# Editing a nanobody against an M23 peptidase domain protein

The starting design is a 117-residue nanobody (VHH) that rests all three CDR loops on a strand-rich surface of its target, a peptidase M23 domain-containing protein from Pseudomonadota.

Target sequence: MALAPAVPDGAFASLRGQMRAPVSGKIAARFGAKRGQAKWKGMFIQAAEGADVRAVAGGRVVFANWMRGFGNLVIVDHGSQYLSIYGNNHALLKHAGDAVKAGDTIASAGSTGGNEESGLYFELRHLGRAFDPASWIKF

Starting design: EVQLVESGGGLVQPGRSLTLSCAASGFMFFLYRVGWYRQAPGKQRELVAAIEDGTTNYADSVKGRFTISRDNAKNSIYLQMNSLRPEDTALYYCAAIYNGFTDKTYWGQGTQVTVSS

A model of the two together, with the target as the first chain:
């Protein structure tokens, strides 16, 4: 799963509380909120179709393709076993293996994830475990 | 192509053990809650064990006897079944369930476990 780091160890961790949101929009669902019989593992940010989706930190794209249940999906490895996950996209602008910097446009928001609402599914993982992005993002 | 392929089933005597394995491919395995379900003839499919983010969940009838594990590097799910009883007889299914953005369940074909004296 993990690739060799494209960034120094600890670079992602320094973004806690300072991370820019990956898309301009309104949070419509939060990490841990009820979703039927389950809880959200990430957040849903309502945004116009076509809105720029940007990498939250430097890293390397480890997945960029359609995936059932996610729609058009990008995953970025930030080193130190941090991953960011960007689903529901209209279009993908990067390929697996691409290096990215914080703020680079990696996709455009869409509705490809199996619901009608336009926006971005955004999830963060550390050591394989999902955690709440809201405590990291500066709003 | 998504695949979940179970193995390790068979005929065993009560009190014995079996290990079930499930090989997964064609999806981002580490994002999914994974588990084992079983279905006896004429019965509803029921949860046996699941693991998500390191947290395990077991049916009451198997607690202390069965252990689920996963190996994300090998895209594999295991069920160690100890102290098997005739009531454990069933077709055992591997499942992968994403519960984040949308519910999506992938199912294997199943492997038969028969416990009889």
């Amino acid at each position: 799963m993990a690739l060799a780091p494209a960034v120094p160890d600890g670079a992602f961790a320094s973004l806690r509380g300072q991370m820019r949101a990956p898309v301009s929009g309104k949070i419509a669902a939060r990490f841990g909120a009820k979703r039927g019989q389950a809880k959200w593992k990430g957040m849903f940010i309502q945004a116009a179709e076509g809105a720029d989706v940007r990498a939250v930190a430097g890293g390397r794209v480890v997945f960029a393709n359609w995936m059932r249940g996610f729609g058009n999906l990008v995953i970025v490895d930030h080193g130190s076993q941090y991953l960011s996950i960007y689903g529901n996209n209209h279009a993908l602008l990067k390929h697996a293996g691409d290096a990215v910097k914080a703020g680079d446009t990696i996709a455009s928001a869409g509705s490809t994830g199996g619901n009608e609402e336009s926006g971005l599914y955004f999830e963060l993982r550390h050591l394989g475990r999902a955690f709440d992005p809201a405590s990291w993002i500066k709003f | 192509e998504v695949q979940l392929v179970e193995s390790g089933g068979g005929l065993v005597q009560p009190g014995r053990s079996l290990t079930l394995s499930c090989a997964a491919s064609g999806f981002m395995f580490f994002l999914y809650r994974v588990g084992w379900y079983r279905q006896a003839p004429g019965k509803q499919r029921e949860l046996v064990a699941a693991i998500e983010d390191g947290t395990t969940n077991y049916a009451d009838s198997v607690k202390g006897r069965f252990t689920i594990s996963r190996d994300n590097a090998k895209n594999s799910i295991y069920l160690q079944m100890n102290s098997l009883r005739p009531e454990d007889t069933a077709l055992y299914y591997c499942a992968a369930i994403y519960n984040g953005f949308t519910d999506k369940t992938y199912w294997g074909q199943g492997t038969q476990v028969t416990v009889s004296s």

Numbering is sequential along each chain, and residues belong to the binder unless marked as the target's. CDR1 lies on a hydrophobic patch that includes target F63, M67, I75 and L83. In CDR2, E52 and D53 form salt bridges with basic target side chains. CDR3 runs past target R35 and sets F101 among target W40, F44, F70 and Y121.

The structures are all computed, so every effect on binding is a prediction rather than a measurement. Each trial edits the working design, the best variant up to that point.

## Trial 1: L31F

L31F, in CDR1, is predicted to bind worse. L31 lies against target F70 and R125, while the variant cannot be placed reliably. A rigid ring may fit this space less well than leucine, which stays.

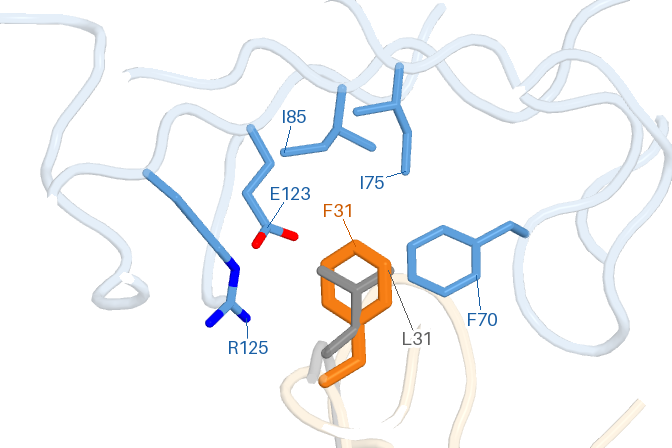
L31F near target F70, I75 and R125, with the old side chain in gray, the new one in orange and target residues in blue. Dashes in these pictures mark polar contacts in a single prediction; some don't hold up in repeat predictions, and the text doesn't count them.

## Trial 2: D53L

With D53L in CDR2, predicted binding is far weaker. D53 forms salt bridges with target K41 and R125, and its backbone hydrogen-bonds to target R129. The variant has no dependable pose, but a nonpolar side chain plausibly suits these charged neighbors poorly. D53 remains.

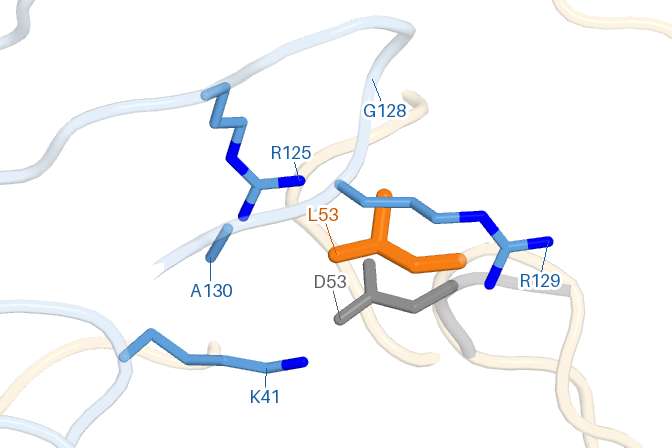
D53L, with the variant laid onto the earlier design's pose, beside target K41, R125 and R129.

## Trial 3: F30R

The CDR1 edit F30R underperforms in silico and is dropped. F30 rests on target M1 and L83, two nonpolar partners that probably favor a ring over a charged group. How the arginine variant sits is uncertain.

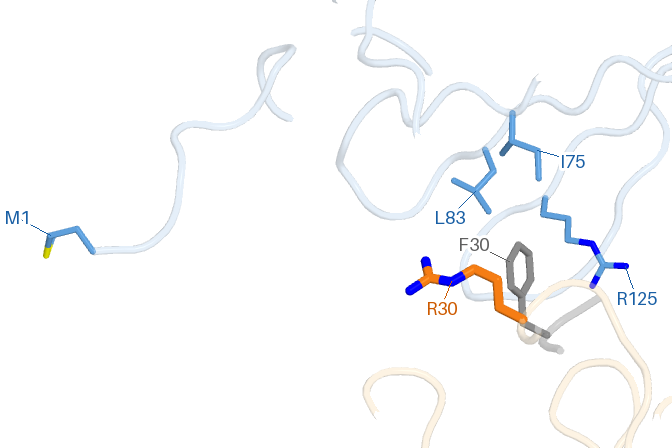
F30R beside target M1, I75, L83 and R125.

## Trial 4: D53W

D53W is expected to hurt binding greatly, and the working design stays as it is. No trustworthy pose emerges. Like leucine, tryptophan cannot pair with target K41 and R125 as aspartate does, which suggests that hydrophobic bulk is unwelcome here.

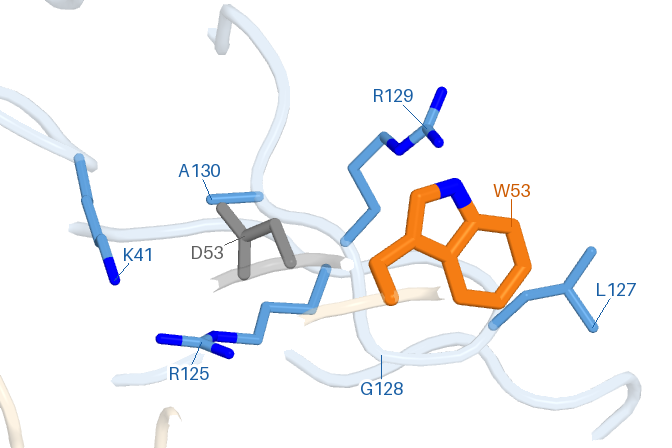
D53W among target K41, R125, R129 and A130.

## Trial 5: F30Y/G100E

F30Y/G100E is predicted to bind far worse, and neither edit is kept. The first adds a hydroxyl beside target M1 and L83. The second puts a side chain on a CDR3 glycine whose backbone hydrogen-bonds to target R35. With two edits and an unresolved binding mode, the cause remains open.

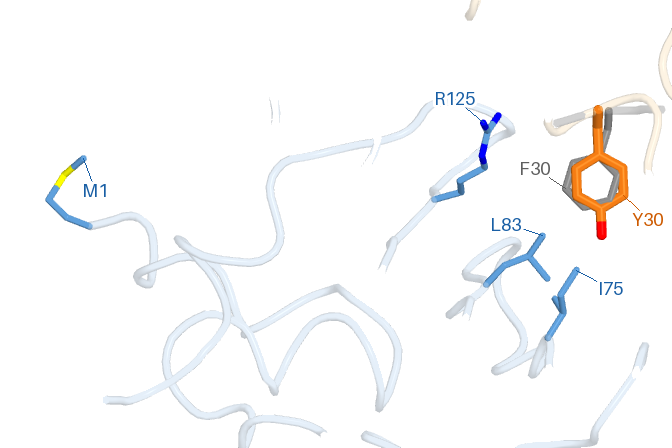
F30Y near target M1, I75, L83 and R125.

## Trial 6: F101V

F101V, in CDR3, outperforms in silico and becomes the working design. Valine gives up target W40 and F44 but still touches target F70, N88, G113, N115 and Y121, and its backbone now hydrogen-bonds to target R35 and G69. Neighboring T102 gains hydrogen bonds to the backbone of target G69 and G113.

The smaller side chain appears to let the loop settle against the target, even as Y98 loses its hydrogen bond to target Y121 and N99 leaves target A38.

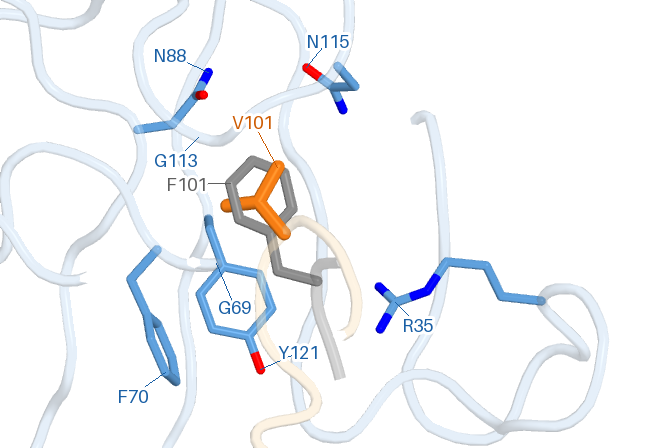
F101V with target R35, G69, F70, N88 and Y121.

## Trial 7: D53G/V101Y

Predicted binding is weaker for D53G/V101Y, so the pair is set aside. G53 loses the salt bridges to target K41 and R125 and only grazes the nearby loop. Y101 reaches target W40 and F44 and hydrogen-bonds to target N88, but both it and T102 lose their bonds to target G69. A ring at 101 may again hold the backbone away, although the glycine could also account for the result.

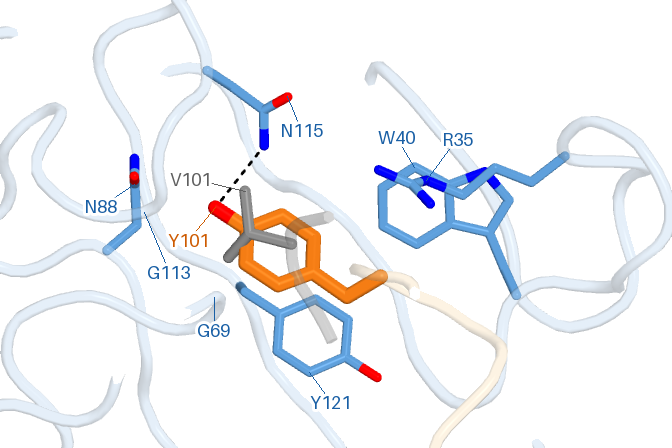
V101Y with target R35, W40, G69, N88 and Y121.

## Trial 8: D53N/Y98S

D53N/Y98S is expected to help, and both edits carry forward. N53 trades the aspartate's salt bridges for a hydrogen bond to the backbone of target A130. In CDR3, S98 keeps contact with target F70 and releases target M67. Elsewhere, F30 replaces L31 against target R125, and Y106 meets target R68. Neither edit can take sole credit, but a charge at 53 seems dispensable.

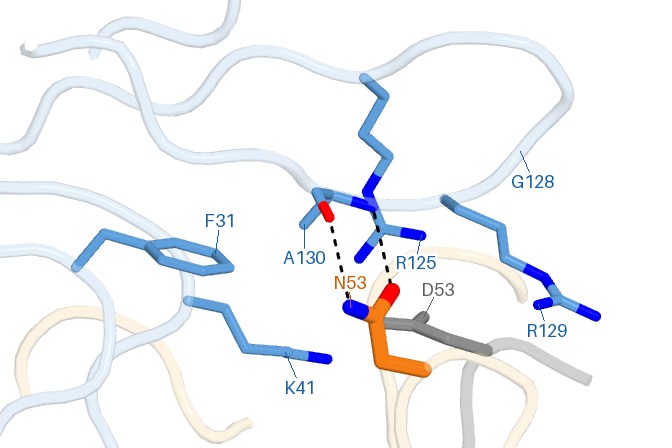
D53N beside target K41, R125, R129 and A130.

## Trial 9: M28L/Y106T

The M28L/Y106T variant is predicted to bind better and takes over as the working design. In CDR1, L28 keeps methionine's contacts with target F63 and M67 and adds target I75, perhaps because its branched shape fills the patch more fully. At the end of CDR3, T106 all but withdraws from target R68. E52 and N99 also gain hydrogen bonds to the backbone of target K39, so the benefit may be spread out.

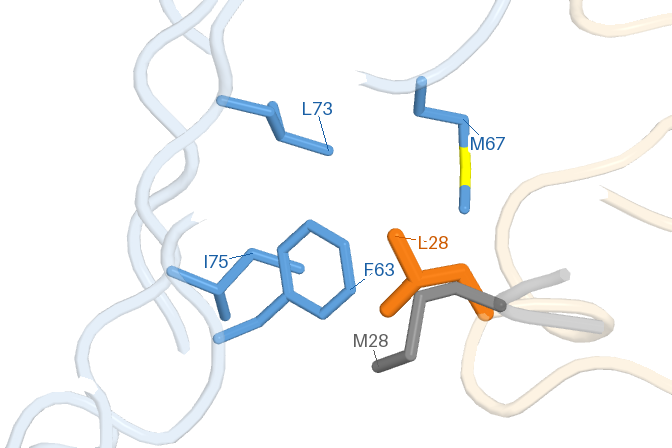
M28L against target F63, M67, L73 and I75.

## Trial 10: R33D/D103L

R33D/D103L gives stronger predicted binding, and both edits are kept. In CDR1, R33 hardly reaches the target, whereas D33 forms a salt bridge with target K41. In CDR3, L103 replaces a salt bridge to target R35 with packing against target R35 and A38, while N99 gains a hydrogen bond to that arginine. The acid may be better placed at 33, and arginine's aliphatic stem can serve leucine as a nonpolar surface.

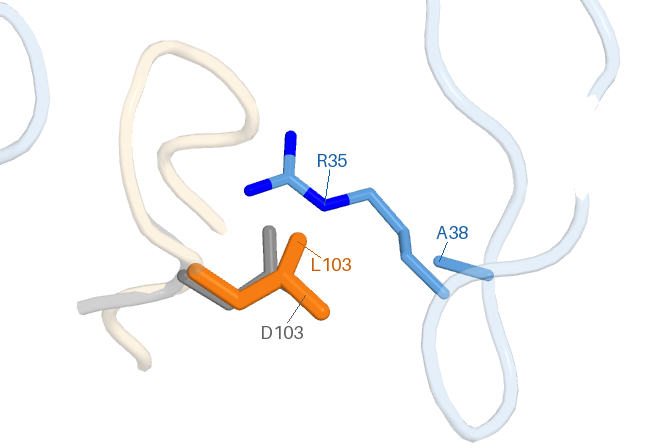
D103L next to target R35 and A38.

## Trial 11: N53D/L103D

Restoring two starting aspartates with N53D/L103D underperforms in silico. D103 recovers its salt bridge to target R35, but D53 forms none and loses the hydrogen bond to target A130. Backbone bonds from F30, L31 and G54 to target R125, K41 and R129, respectively, also disappear. Extra negative charge apparently does not make up for these losses, and N53 and L103 stay.

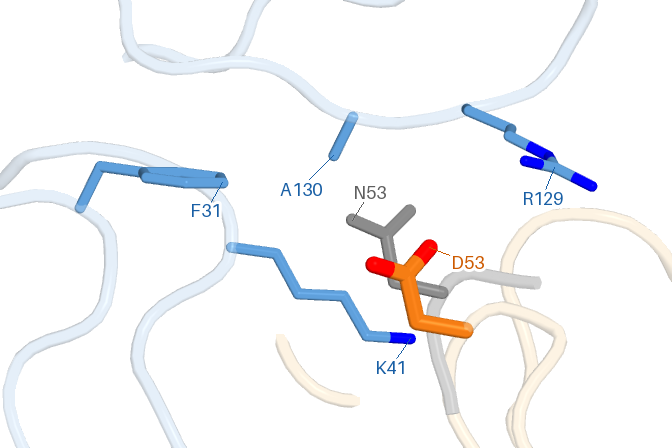
N53D near target F31, K41, R129 and A130.

## Trial 12: N99S/G100E

The CDR3 pair N99S/G100E is predicted to bind far worse and is discarded. S99 finds hydrogen bonds to target Y121 and E123 but loses asparagine's bond to target K39. E100 keeps the backbone bond to target R35 and leans on target G69 and F70, while V101 loses target F70 and T102 loses its bond to target G69. Glutamate may displace its neighbors, which would fit trial 5, though neither trial isolates G100E.

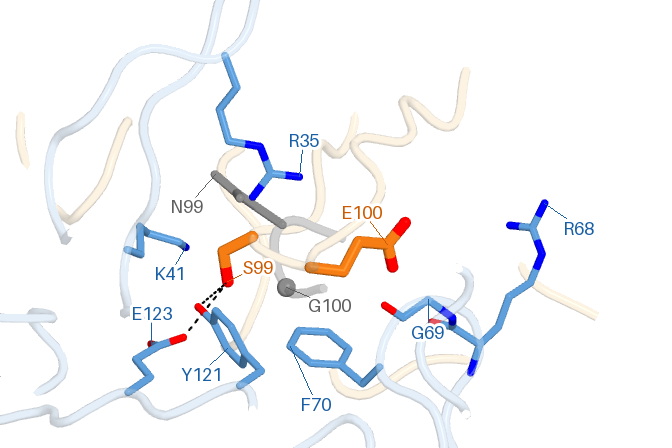
N99S/G100E with target R35, G69, F70, Y121 and E123.

## Trial 13: N53H

N53H is expected to hurt. Histidine still touches target K41 and A130, but the hydrogen bond to the latter is gone, as is the one from G54 to target R129. The ring probably cannot match the geometry of asparagine, which is retained.

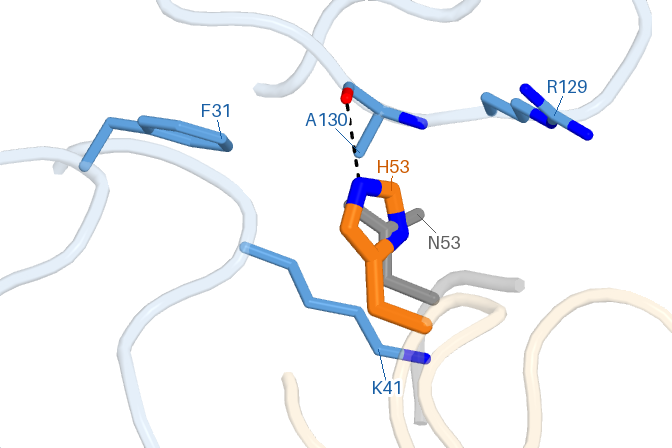
N53H beside target F31, K41, R129 and A130.

## Trial 14: T102G

T102G leaves predicted binding about the same, and the working design keeps T102. Glycine preserves the backbone bond to target G69 but loses the contacts with target G113, G114 and N115. The backbone may matter most here, or new L31 contacts with target I75 and R125 may compensate.

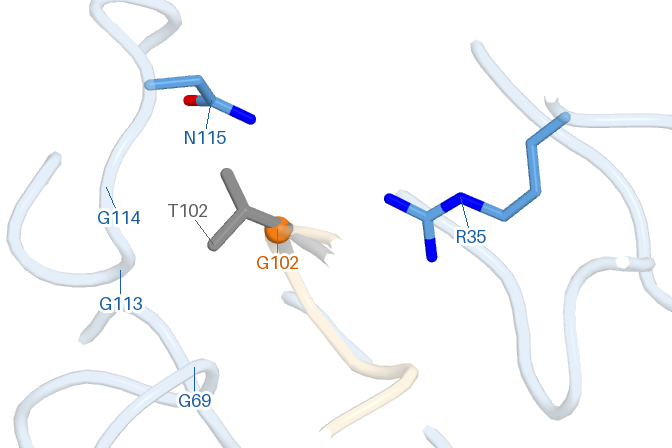
T102G near target G69, G113, G114 and N115.

## Trial 15: L28I/L31Y

For L28I/L31Y, predicted binding is weaker, so both leucines remain. I28 holds target F63 but loses target M67 and I75. Y31 leaves target M67 and F70 for target I75, L83 and I85, and its backbone bond moves from target K41 to R125. Reduced coverage of target M67 is a possible cause, and either edit could contribute.

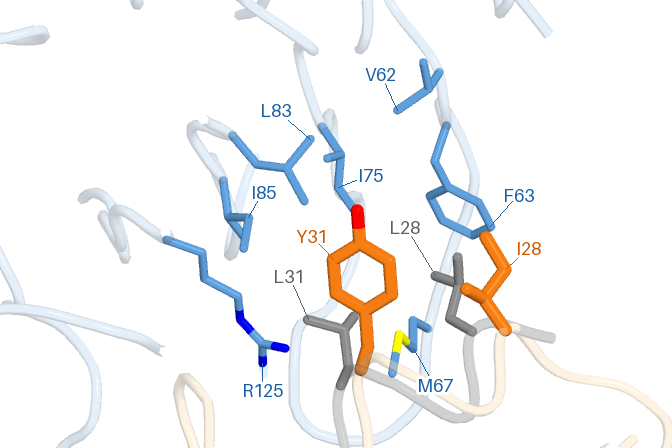
L28I/L31Y among target F63, M67, I75, L83 and R125.

## The final design

The best design is the one from trial 10. It carries M28L/R33D/D53N/Y98S/F101V/D103L/Y106T, has a confidently modeled interface, and is predicted to bind far better than the start.

Final design: EVQLVESGGGLVQPGRSLTLSCAASGFLFFLYDVGWYRQAPGKQRELVAAIENGTTNYADSVKGRFTISRDNAKNSIYLQMNSLRPEDTALYYCAAISNGVTLKTTWGQGTQVTVSS

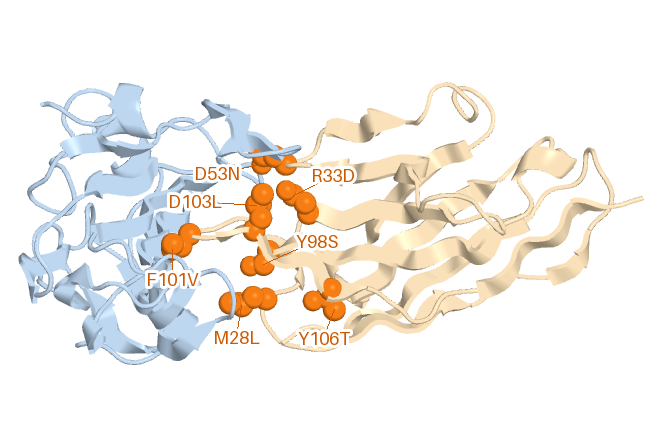
The final complex, with the target in pale blue, the binder in pale orange and side chains that differ from the start as orange spheres.

## What this target wants

The predictions favor a CDR3 whose backbone at positions 100 to 102 hydrogen-bonds to target R35 and G69. The preferred loop has glycine at 100 and a compact valine at 101, supported by a polar N99 and a nonpolar L103. The side chain at 102 matters little.

On the hydrophobic patch around target M67, F70 and L83, they favor leucines at 28 and 31 and phenylalanine at 30. Near target K41 and A130, they favor an acid at 33 and a small hydrogen-bonding residue such as asparagine at 53. The preferences at 28, 33, 99, 100 and 103, and for asparagine over aspartate at 53, rest on paired edits and are less certain.

The models argue against aromatic rings at 31 or 101, arginine at 30, bulky or hydrophobic residues at 53, and probably glutamate at 100.